Student: Which surface of the target does this binder cover?

Tutor: A mostly helical face of a TetR family transcriptional regulator from Nocardiaceae, where acidic side chains and arginines surround a hydrophobic patch beside a short loop. Every structure and binding effect we discuss is computed, and none is measured.

Student: The target's sequence is: MPILNAGHTVAEHKSATRTRILRAFGEVLAREGWDGASFKAVAAQAGLTRTVIYNYYSDKSEMLLAWSAHEIERFLDLLEHKLAGMDDPREMLQTVVELVLFEFAGPHPVTPPVMSLIPNATKLEFTSQLNELEDVVYRILVEGERSGVFHLIDARSASRCILGCLDPHRQTLAEGGAVDEVVARVVPFVMGAVGALDREPHGEPGCATICDAGEDNSPTEP

The starting design, a 92-residue minibinder, is: MPLTAEELMQRIDDLLNDPDIEELSEEEAQSRLNEIYDLIMELMFARGAGVGDPDFQAAFRGYHRARAMVLSGAAPSEAFDVLKKAVKKLKR

Backbone model:
Amino acid sequence: MPILNAGHTVAEHKSATRTRILRAFGEVLAREGWDGASFKAVAAQAGLTRTVIYNYYSDKSEMLLAWSAHEIERFLDLLEHKLAGMDDPREMLQTVVELVLFEFAGPHPVTPPVMSLIPNATKLEFTSQLNELEDVVYRILVEGERSGVFHLIDARSASRCILGCLDPHRQTLAEGGAVDEVVARVVPFVMGAVGALDREPHGEPGCATICDAGEDNSPTEP
Amino acid sequence: MPLTAEELMQRIDDLLNDPDIEELSEEEAQSRLNEIYDLIMELMFARGAGVGDPDFQAAFRGYHRARAMVLSGAAPSEAFDVLKKAVKKLKR
């Protein structure tokens, strides 16, 4: 089944009204929370009638799914743009972690825990988009492992764990926590978890010191 | 023996154009898509491209669209056509 962007069809992009509704929903959600994001409130914010909203969405859960998919697609587009042309897996992984944490701290920091609000049967499309985000991390990890920068037991599990470890920071950052301080703590944790090593021994003090000893010794593997 | 970039691209093309696609179950279609995904990854490495390469990013986005279509019950031929278009720029 297509994701909340209707399988990325032209129909999704033909509705300026749909985009207007979803923008209004996000604004009301950020201001009033889930309980305050009624069809009446969204209609007022969008400058539309409730009848118009009902032509697009049958209930708040459907609207939340559509809004969430719209936000995830926007984020995936931003991520794709930022990663374009990068070739260092460490920089790429850091960029993903930073952008996710920055997204949690954004001007509309309420990203409701969609999975807890939505029946399991209707979550499939939303989960598919989250799988796409996870796959971006997975591909970075595979590239890092092939190039010797990362050391992993299982890149797929690691990608899930990395994204999973970011979620606990959502509330703190949404409430105004300092994103740069969270980044400063989380990025080194993630790099440690993926077994990141310095590139060339001669370029880094710790590894270069071991390699510059002039012995045939390779760095000892753990 | 690792496959060359040309061999990898040929295998991707063969899997995308196999006439049996119309006969695949959802599970078989998903398995074929996953095989193509692995080949796209191998091709990326064989060409020295990185995960930030725009043509490979488009190919992987196309895989996810095709996978979502199969999971939603679309005909496998429709899903594979989406992926075929997404990998078009990988042909040299």
């Amino acid at each position: 089944m297509p994701i909340l962007n209707a399988g990325h069809t032209v129909a999704e992009h033909k509705s300026a009204t749909r985009t207007r509704i979803l923008r209004a929903f996000g604004e009301v959600l950020a201001r009033e929370g889930w309980d305050g994001a009624s069809f009446k409130a969204v209609a007022a914010q969008a400058g539309l009638t409730r009848t118009v909203i009902y032509n697009y969405y049958s209930d708040k859960s459907e609207m939340l799914l559509a809004w969430s998919a719209h936000e995830i697609e926007r984020f995936l587009d931003l991520l794709e743009h930022k990663l374009a042309g990068m070739d260092d897996p460490r920089e790429m992984l850091q960029t993903v972690v930073e952008l996710v944490l920055f997204e949690f701290a954004g001007p509309h920091p309420v990203t409701p825990p969609v999975m807890s609000l939505i029946p399991n049967a209707t979550k499939l499309e939303f989960t598919s988009q989250l799988n796409e985000l996870e796959d971006v991390v997975y591909r970075i990890l595979v590239e890092g492992e092939r190039s010797g920068v990362f050391h992993l037991i299982d890149a797929r599990s690691a990608s899930r764990c990395i994204l999973g470890c970011l979620d606990p920071h959502r509330q703190t950052l949404a409430e105004g926590g300092a994103v740069d301080e969270v980044v400063a703590r989380v990025v080194p944790f993630v790099m440690g978890a993926v077994g990141a090593l310095d590139r060339e021994p001669h370029g880094e003090p710790g590894c270069a010191t071991i390699c510059d000893a002039g012995e045939d010794n390779s760095p000892t593997e753990p | 023996m690792p496959l060359t970039a040309e061999e990898l691209m040929q295998r991707i093309d063969d899997l995308l154009n196999d006439p049996d696609i119309e006969e695949l179950s959802e599970e078989e279609a998903q398995s074929r898509l996953n095989e193509i995904y692995d080949l796209i990854m191998e091709l990326m490495f064989a060409r020295g491209a990185g995960v930030g390469d725009p043509d490979f990013q488009a190919a992987f986005r196309g895989y996810h669209r095709a996978r979502a279509m199969v999971l939603s019950g679309a005909a496998p031929s429709e899903a594979f056509d989406v992926l075929k278009k997404a990998v078009k720029k990988l042909k040299r």

How do they meet?

Tutor: The binder's third helix presents Tyr37, Met41 and Phe45, a loop presents Val51 and Gly52, and its fourth helix presents Gln57, Phe60, Arg61 and His64. This design is the current lead until another beats it.

Student: Is p.Tyr37Lys/p.Val51Ser harmful or helpful?

Tutor: Harmful, the predictions say. Binder Tyr37 rests against target Asp135 and hydrogen-bonds to it, while Val51 nestles among target Met92, Arg139, Ile140 and Glu143. The variant cannot be placed reliably. Lysine lacks the ring and serine is small and polar, but either edit could be responsible.

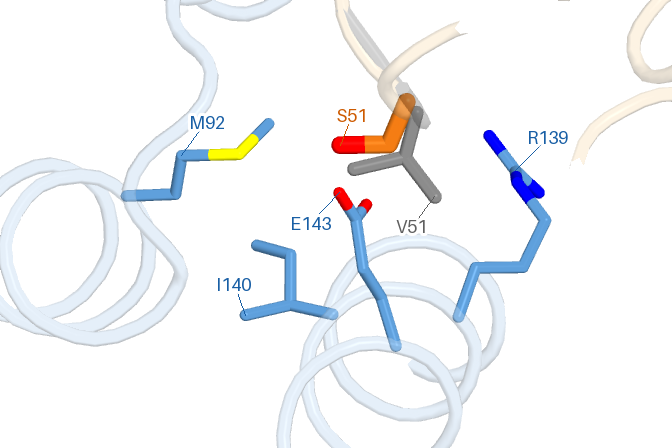
The p.Val51Ser edit, overlaid on the earlier pose near target Met92, Arg139, Ile140 and Glu143, with the old side chain gray, the new one orange and target residues blue. Dashes in these pictures mark polar contacts in a single prediction; a bond that most other predictions lack is treated as absent in the text.

Student: Give me a call on p.His64Asn: keep, cut, or indifferent?

Tutor: Cut; predicted binding worsens. Binder His64 lies against target Glu132 and Asp135, hydrogen-bonding to the latter. With asparagine, no dependable pose emerges. An amide can also donate hydrogen bonds, but probably lacks the ring's reach and contact surface.

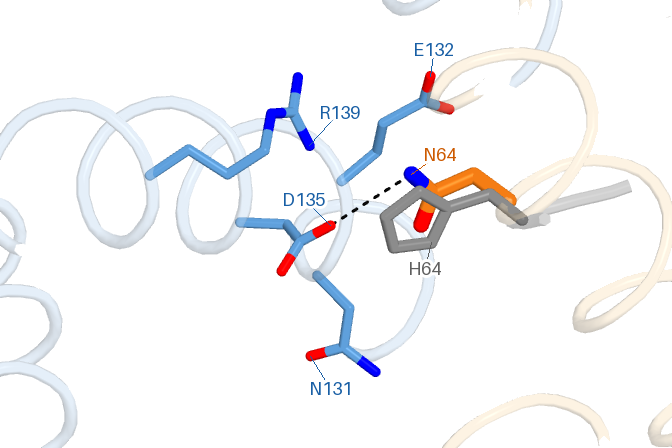
The p.His64Asn edit beside target Glu132 and Asp135.

Student: Would the p.Arg61Glu variant bind better or worse than the current lead?

Tutor: Worse, by prediction. Binder Arg61 forms salt bridges with target Asp77, Glu80 and Glu132. Glutamate brings a negative charge to that acidic cluster, so repulsion may explain why the variant's placement becomes uncertain.

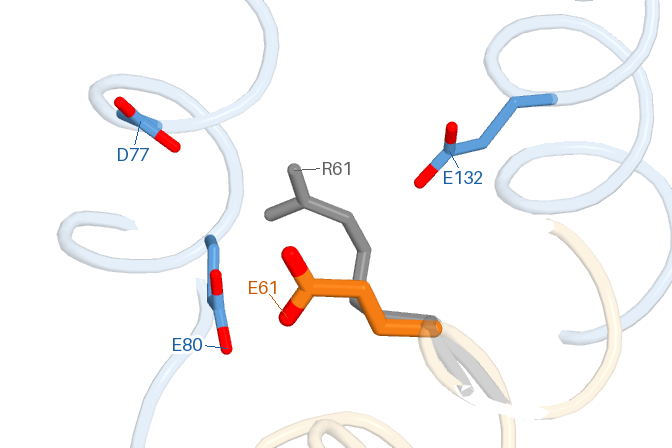
The p.Arg61Glu edit, overlaid on the earlier pose near target Asp77, Glu80 and Glu132.

Student: Would p.Asp53Asn be a gain or a loss for binding?

Tutor: A predicted gain, and it joins the current lead. Neither residue at this binder loop position touches the target consistently, so contacts don't explain it. Shedding a negative charge near an acidic surface might help.

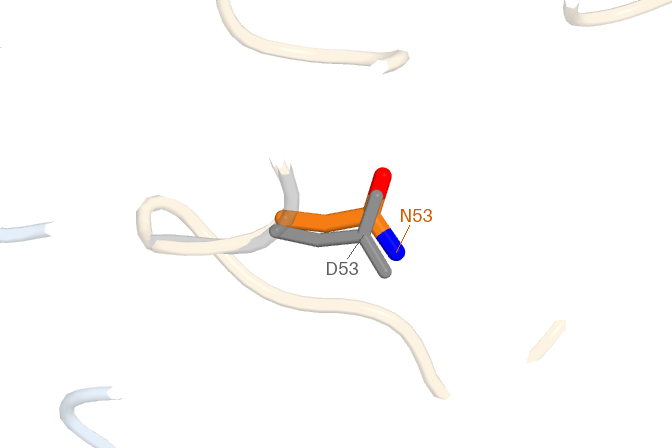
The p.Asp53Asn edit, with no target residue near enough to draw.

Student: Tell me what p.Val51Gln does to affinity.

Tutor: Lowers it sharply, in the prediction. Binder Val51 fits against target Met92, Arg139 and Ile140, with its backbone hydrogen-bonded to Glu143. Glutamine yields no trustworthy pose. I infer that this largely greasy recess prefers a compact nonpolar group, which would also fit the earlier serine result.

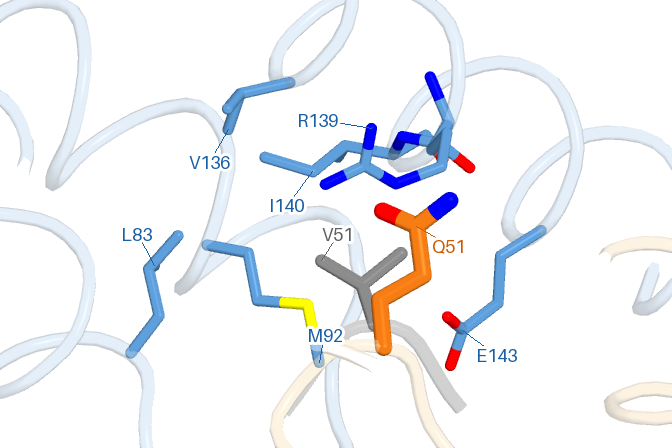
The p.Val51Gln edit, overlaid on the earlier pose near target Met92, Arg139, Ile140 and Glu143.

Student: Would p.Met44Ala leave the binder binding any differently from the current lead?

Tutor: Yes, more strongly, as modelled, so it carries forward. Neither methionine nor alanine has a lasting target contact from this spot on the third helix. Binder Val51 even loses touch with target Met92, and Gly52 loses its backbone hydrogen bond to target Gly85. The contacts leave this gain unexplained.

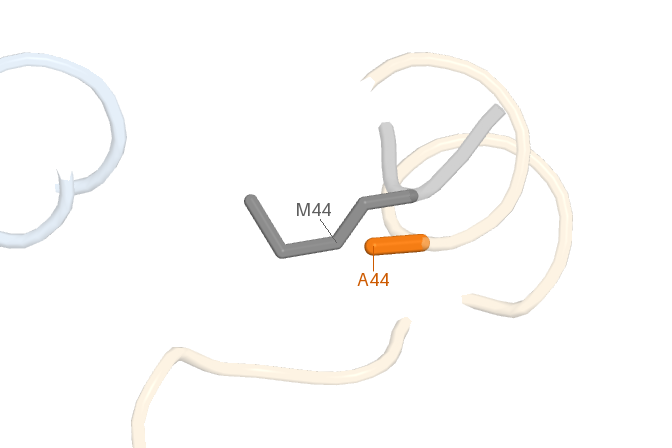
The p.Met44Ala edit, with no target residue within drawing range.

Student: Is p.Met41Asp harmful or helpful?

Tutor: Helpful, according to the predictions, and the current lead takes it on. Binder Met41 leans on target Arg139 and Val142, whereas aspartate makes a salt bridge with target Arg146. Although binder Val51 also stops packing against target Glu143, the charge pair seems worth more than the lost packing.

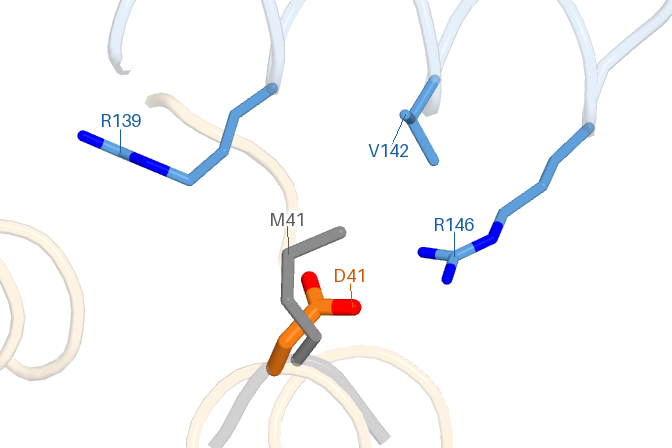
The p.Met41Asp edit near target Arg139, Val142 and Arg146.

Student: Your call on p.Phe60Thr: keep, cut, or indifferent?

Tutor: Cut; computed binding worsens greatly. Binder Phe60, on the fourth helix, lies against target Arg139, and aromatic faces make good partners for arginine. With threonine the complex is no longer well defined, plausibly because a short, branched side chain cannot supply that surface.

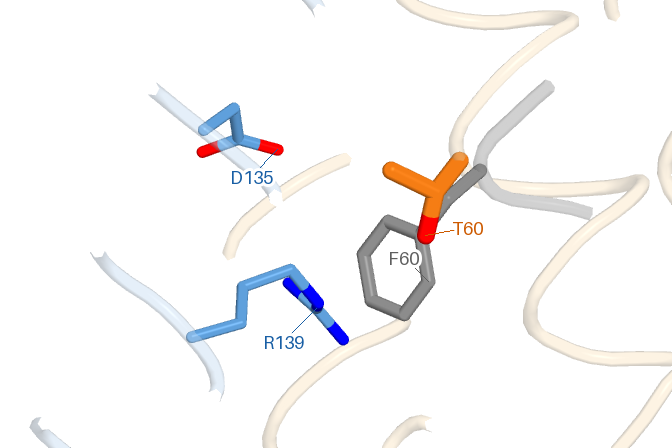
The p.Phe60Thr edit near target Asp135 and Arg139.

Student: Would the p.Arg61His variant bind better or worse than the current lead?

Tutor: Far worse, the predictions indicate. No reliable pose replaces the one in which binder Arg61 bridges target Asp77, Glu80 and Glu132. Histidine is shorter and mostly neutral, so avoiding a negative charge here is apparently not enough.

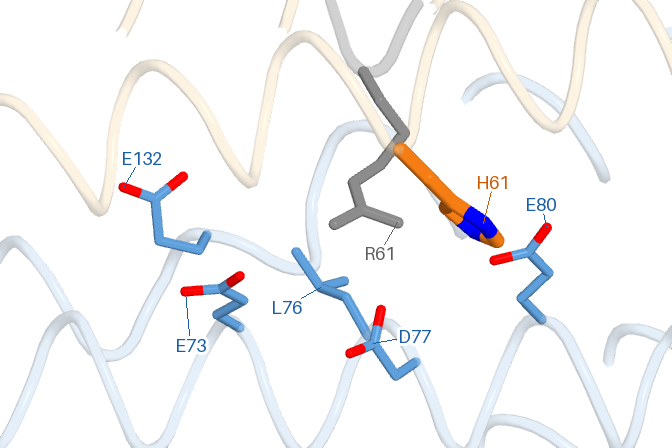
The p.Arg61His edit facing target Asp77, Glu80 and Glu132.

Student: Would p.Arg67Tyr be a gain or a loss?

Tutor: Neither one, as computed, so the current lead stands. Binder Arg67 only grazes target Asn131, and tyrosine finds no regular partner. Binder Val51 regains target Met92, without evident benefit. Position 67 looks peripheral.

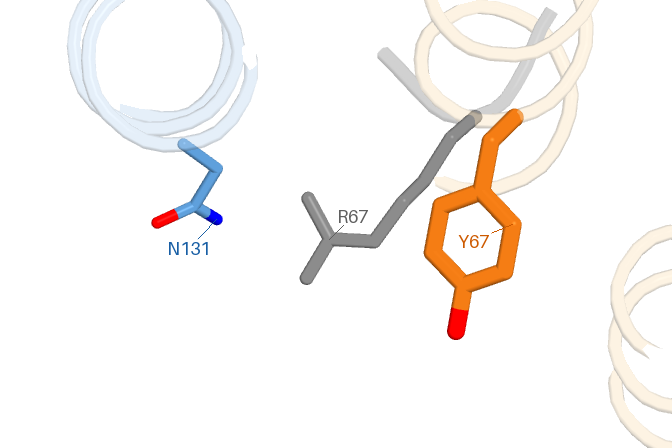
The p.Arg67Tyr edit near target Asn131.

Student: Tell me what p.Arg61Thr does to affinity.

Tutor: Lowers predicted affinity steeply. Threonine has neither the charge nor the length for binder Arg61's salt bridges, and the pose is again uncertain. Together with glutamate and histidine, it suggests that target Asp77, Glu80 and Glu132 call for a long, positive side chain.

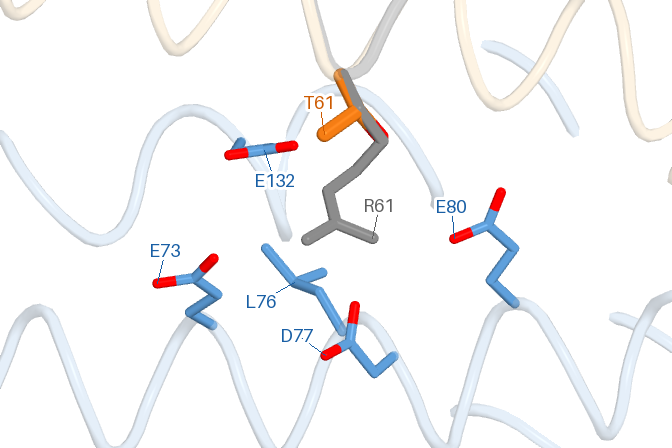
The p.Arg61Thr edit, overlaid on the earlier pose near target Asp77, Glu80 and Glu132.

Student: Would p.Gly52Tyr make the binder bind any differently?

Tutor: Yes, much more weakly, by prediction. Binder Gly52 skims Met92 and the target stretch from Leu83 through Met86. The tyrosine variant has no convincing placement. Perhaps there is no room for a side chain, or the binder's loop needs a backbone shape that glycine adopts most easily.

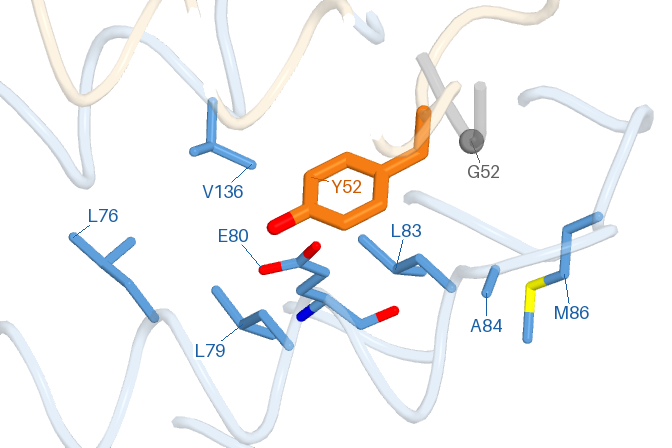
The p.Gly52Tyr edit near target Glu80, Leu83, Ala84 and Met86.

Student: Is p.Phe45Trp harmful or helpful?

Tutor: Neither, going by the predictions, and it isn't adopted. Both rings lie against target Arg146 from the binder's third helix, and binder Val51 picks up target Met92 again. Phenylalanine seemingly offers all the surface that arginine can use.

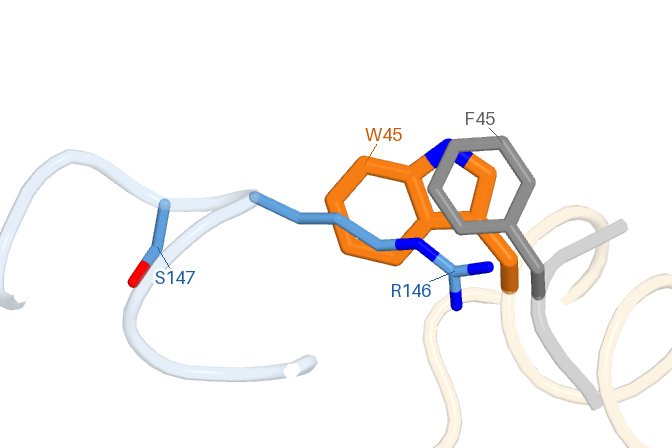
The p.Phe45Trp edit beside target Arg146 and Ser147.

Student: And p.Gly52Val: keep, cut, or indifferent?

Tutor: Cut; modelled binding worsens substantially. Unlike glycine, valine presses on target Glu80 and Leu83. Binder Val51 gains packing with target Met92 and Glu143 but loses its backbone hydrogen bond to Glu143. Binder Gln57 trades its hydrogen bond with target Glu80's backbone for one with Arg139, and binder Arg61 loses its salt bridge to target Glu132. The added bulk appears to displace its neighbors.

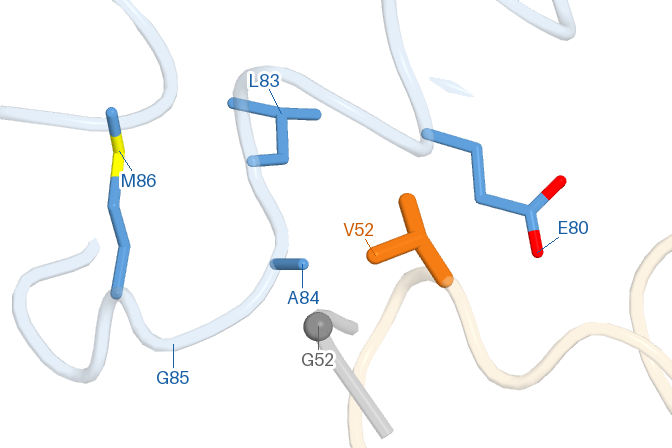
The p.Gly52Val edit near target Glu80, Leu83 and Gly85.

Student: Would the p.Gly52Ser variant bind better or worse than the current lead?

Tutor: Much worse, as predicted. Serine goes beyond glycine's light touch and hydrogen-bonds to the backbone of target Met86, but binder Gln57 loses its bond to target Glu80's backbone. Since large, branched and small side chains all fare badly, glycine's minimal size or flexibility probably matters.

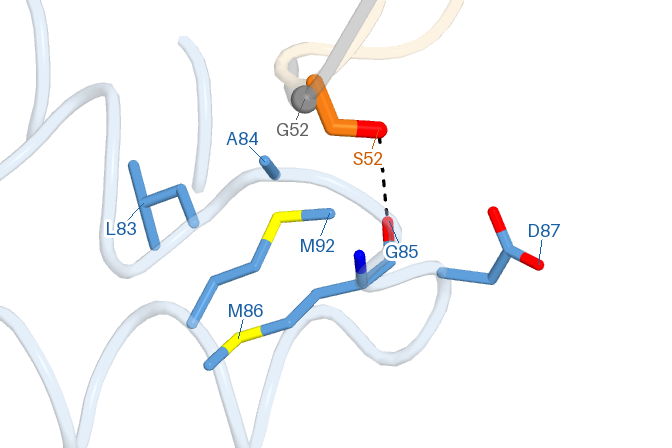
The p.Gly52Ser edit near target Gly85, Met86 and Met92.

Student: Would p.Gly50Ser/p.His64Asn be a gain or a loss?

Tutor: A predicted loss. In the binder's loop, Gly50 brushes target Glu143; serine also brushes Met86, Asp87 and Met92, and binder Val51 resumes packing against Glu143. Binder Asn64 keeps histidine's contact with target Glu132 but loses both the packing and the hydrogen bond with Asp135. That edit hurt alone earlier, making it the likelier cause, though serine's own effect is unknown.

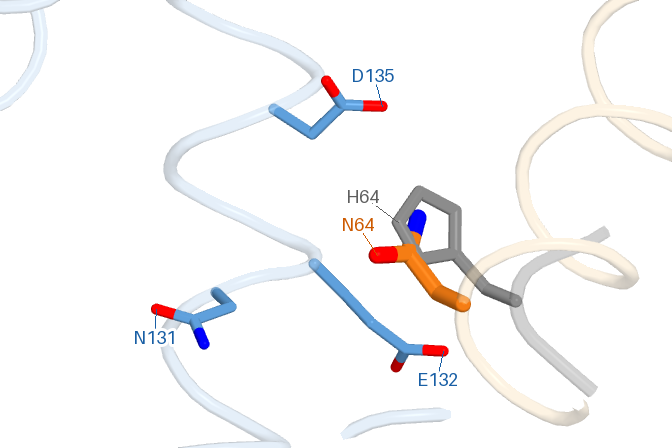
The p.His64Asn edit near target Asn131, Glu132 and Asp135.

Student: Tell me what p.Gln57Asn does to affinity.

Tutor: Lowers it, the predictions say. Binder Gln57, on the fourth helix, rests on target Glu80 and hydrogen-bonds to its backbone. Asparagine keeps the packing but not the bond, presumably because it is a carbon shorter.

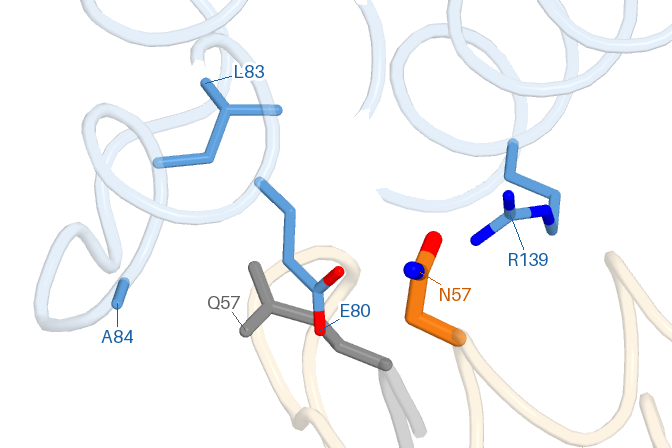
The p.Gln57Asn edit near target Glu80, Leu83 and Arg139.

Student: Would p.Phe45Tyr/p.Gln57Phe leave the binder binding any differently from the current lead?

Tutor: Yes, more strongly, by prediction, and both edits are kept. Binder Tyr45 lies against target Arg146 as phenylalanine did. Phe57 gives up glutamine's hydrogen bond but contacts target Leu79 and Val136 as well as Glu80, and binder Arg61 now touches target Leu76. The new hydrophobic packing could outweigh the lost bond, something asparagine doesn't offer. Neither edit appears alone, however, so neither can claim the credit.

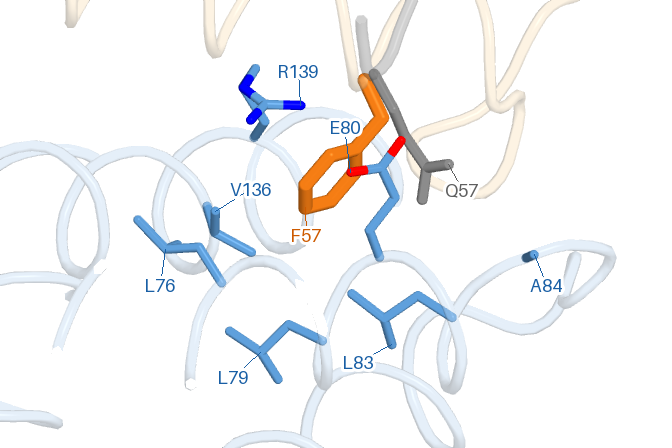
The p.Gln57Phe edit near target Leu79, Glu80 and Val136.

Student: Which design is best overall?

Tutor: That one, carrying p.Met41Asp/p.Met44Ala/p.Phe45Tyr/p.Asp53Asn/p.Gln57Phe. It is predicted to bind far better than the starting design, with a confidently modelled interface.

Its sequence is: MPLTAEELMQRIDDLLNDPDIEELSEEEAQSRLNEIYDLIDELAYARGAGVGNPDFFAAFRGYHRARAMVLSGAAPSEAFDVLKKAVKKLKR

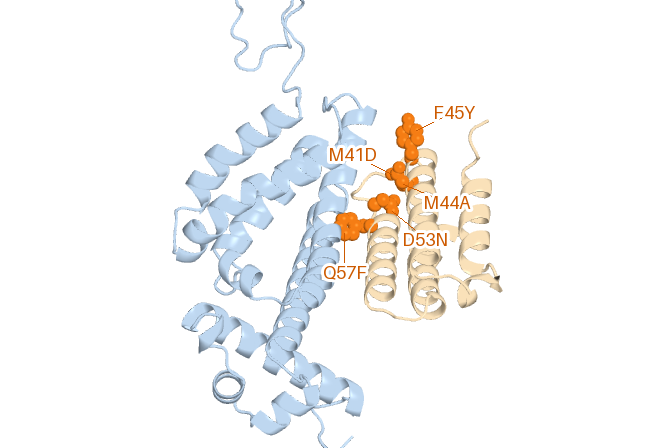
The final complex, with the target pale blue, the binder pale orange and side chains that differ from the start as orange spheres.

Student: So what does this target want from a binder?

Tutor: The predictions favor charges matched to each patch. Binder Arg61 serves target Glu73, Asp77, Glu80 and Glu132 in the final model, with binder Arg65 also pairing with Glu73. Binder Asp41 answers target Arg146.

They also favor rings along the helices: binder Phe60 against target Arg139, an aromatic at 45 against Arg146, and His64 hydrogen-bonded to Asp135. Binder Tyr37 also bonds to Asp135 and Phe57 reaches target Leu79 and Val136, though the support for each comes only from paired edits.

In the binder's loop, they favor compact, nonpolar Val51 against target Arg139 and Ile140, and Gly52, whose backbone bonds to target Gly85 in the final model. Ala44 and Asn53 help for reasons the contacts don't reveal. The changes they disfavor are polar residues at 51, side chains at 52, asparagine at 57 or 64, loss of the ring at 60, and shorter, neutral or acidic replacements at 61.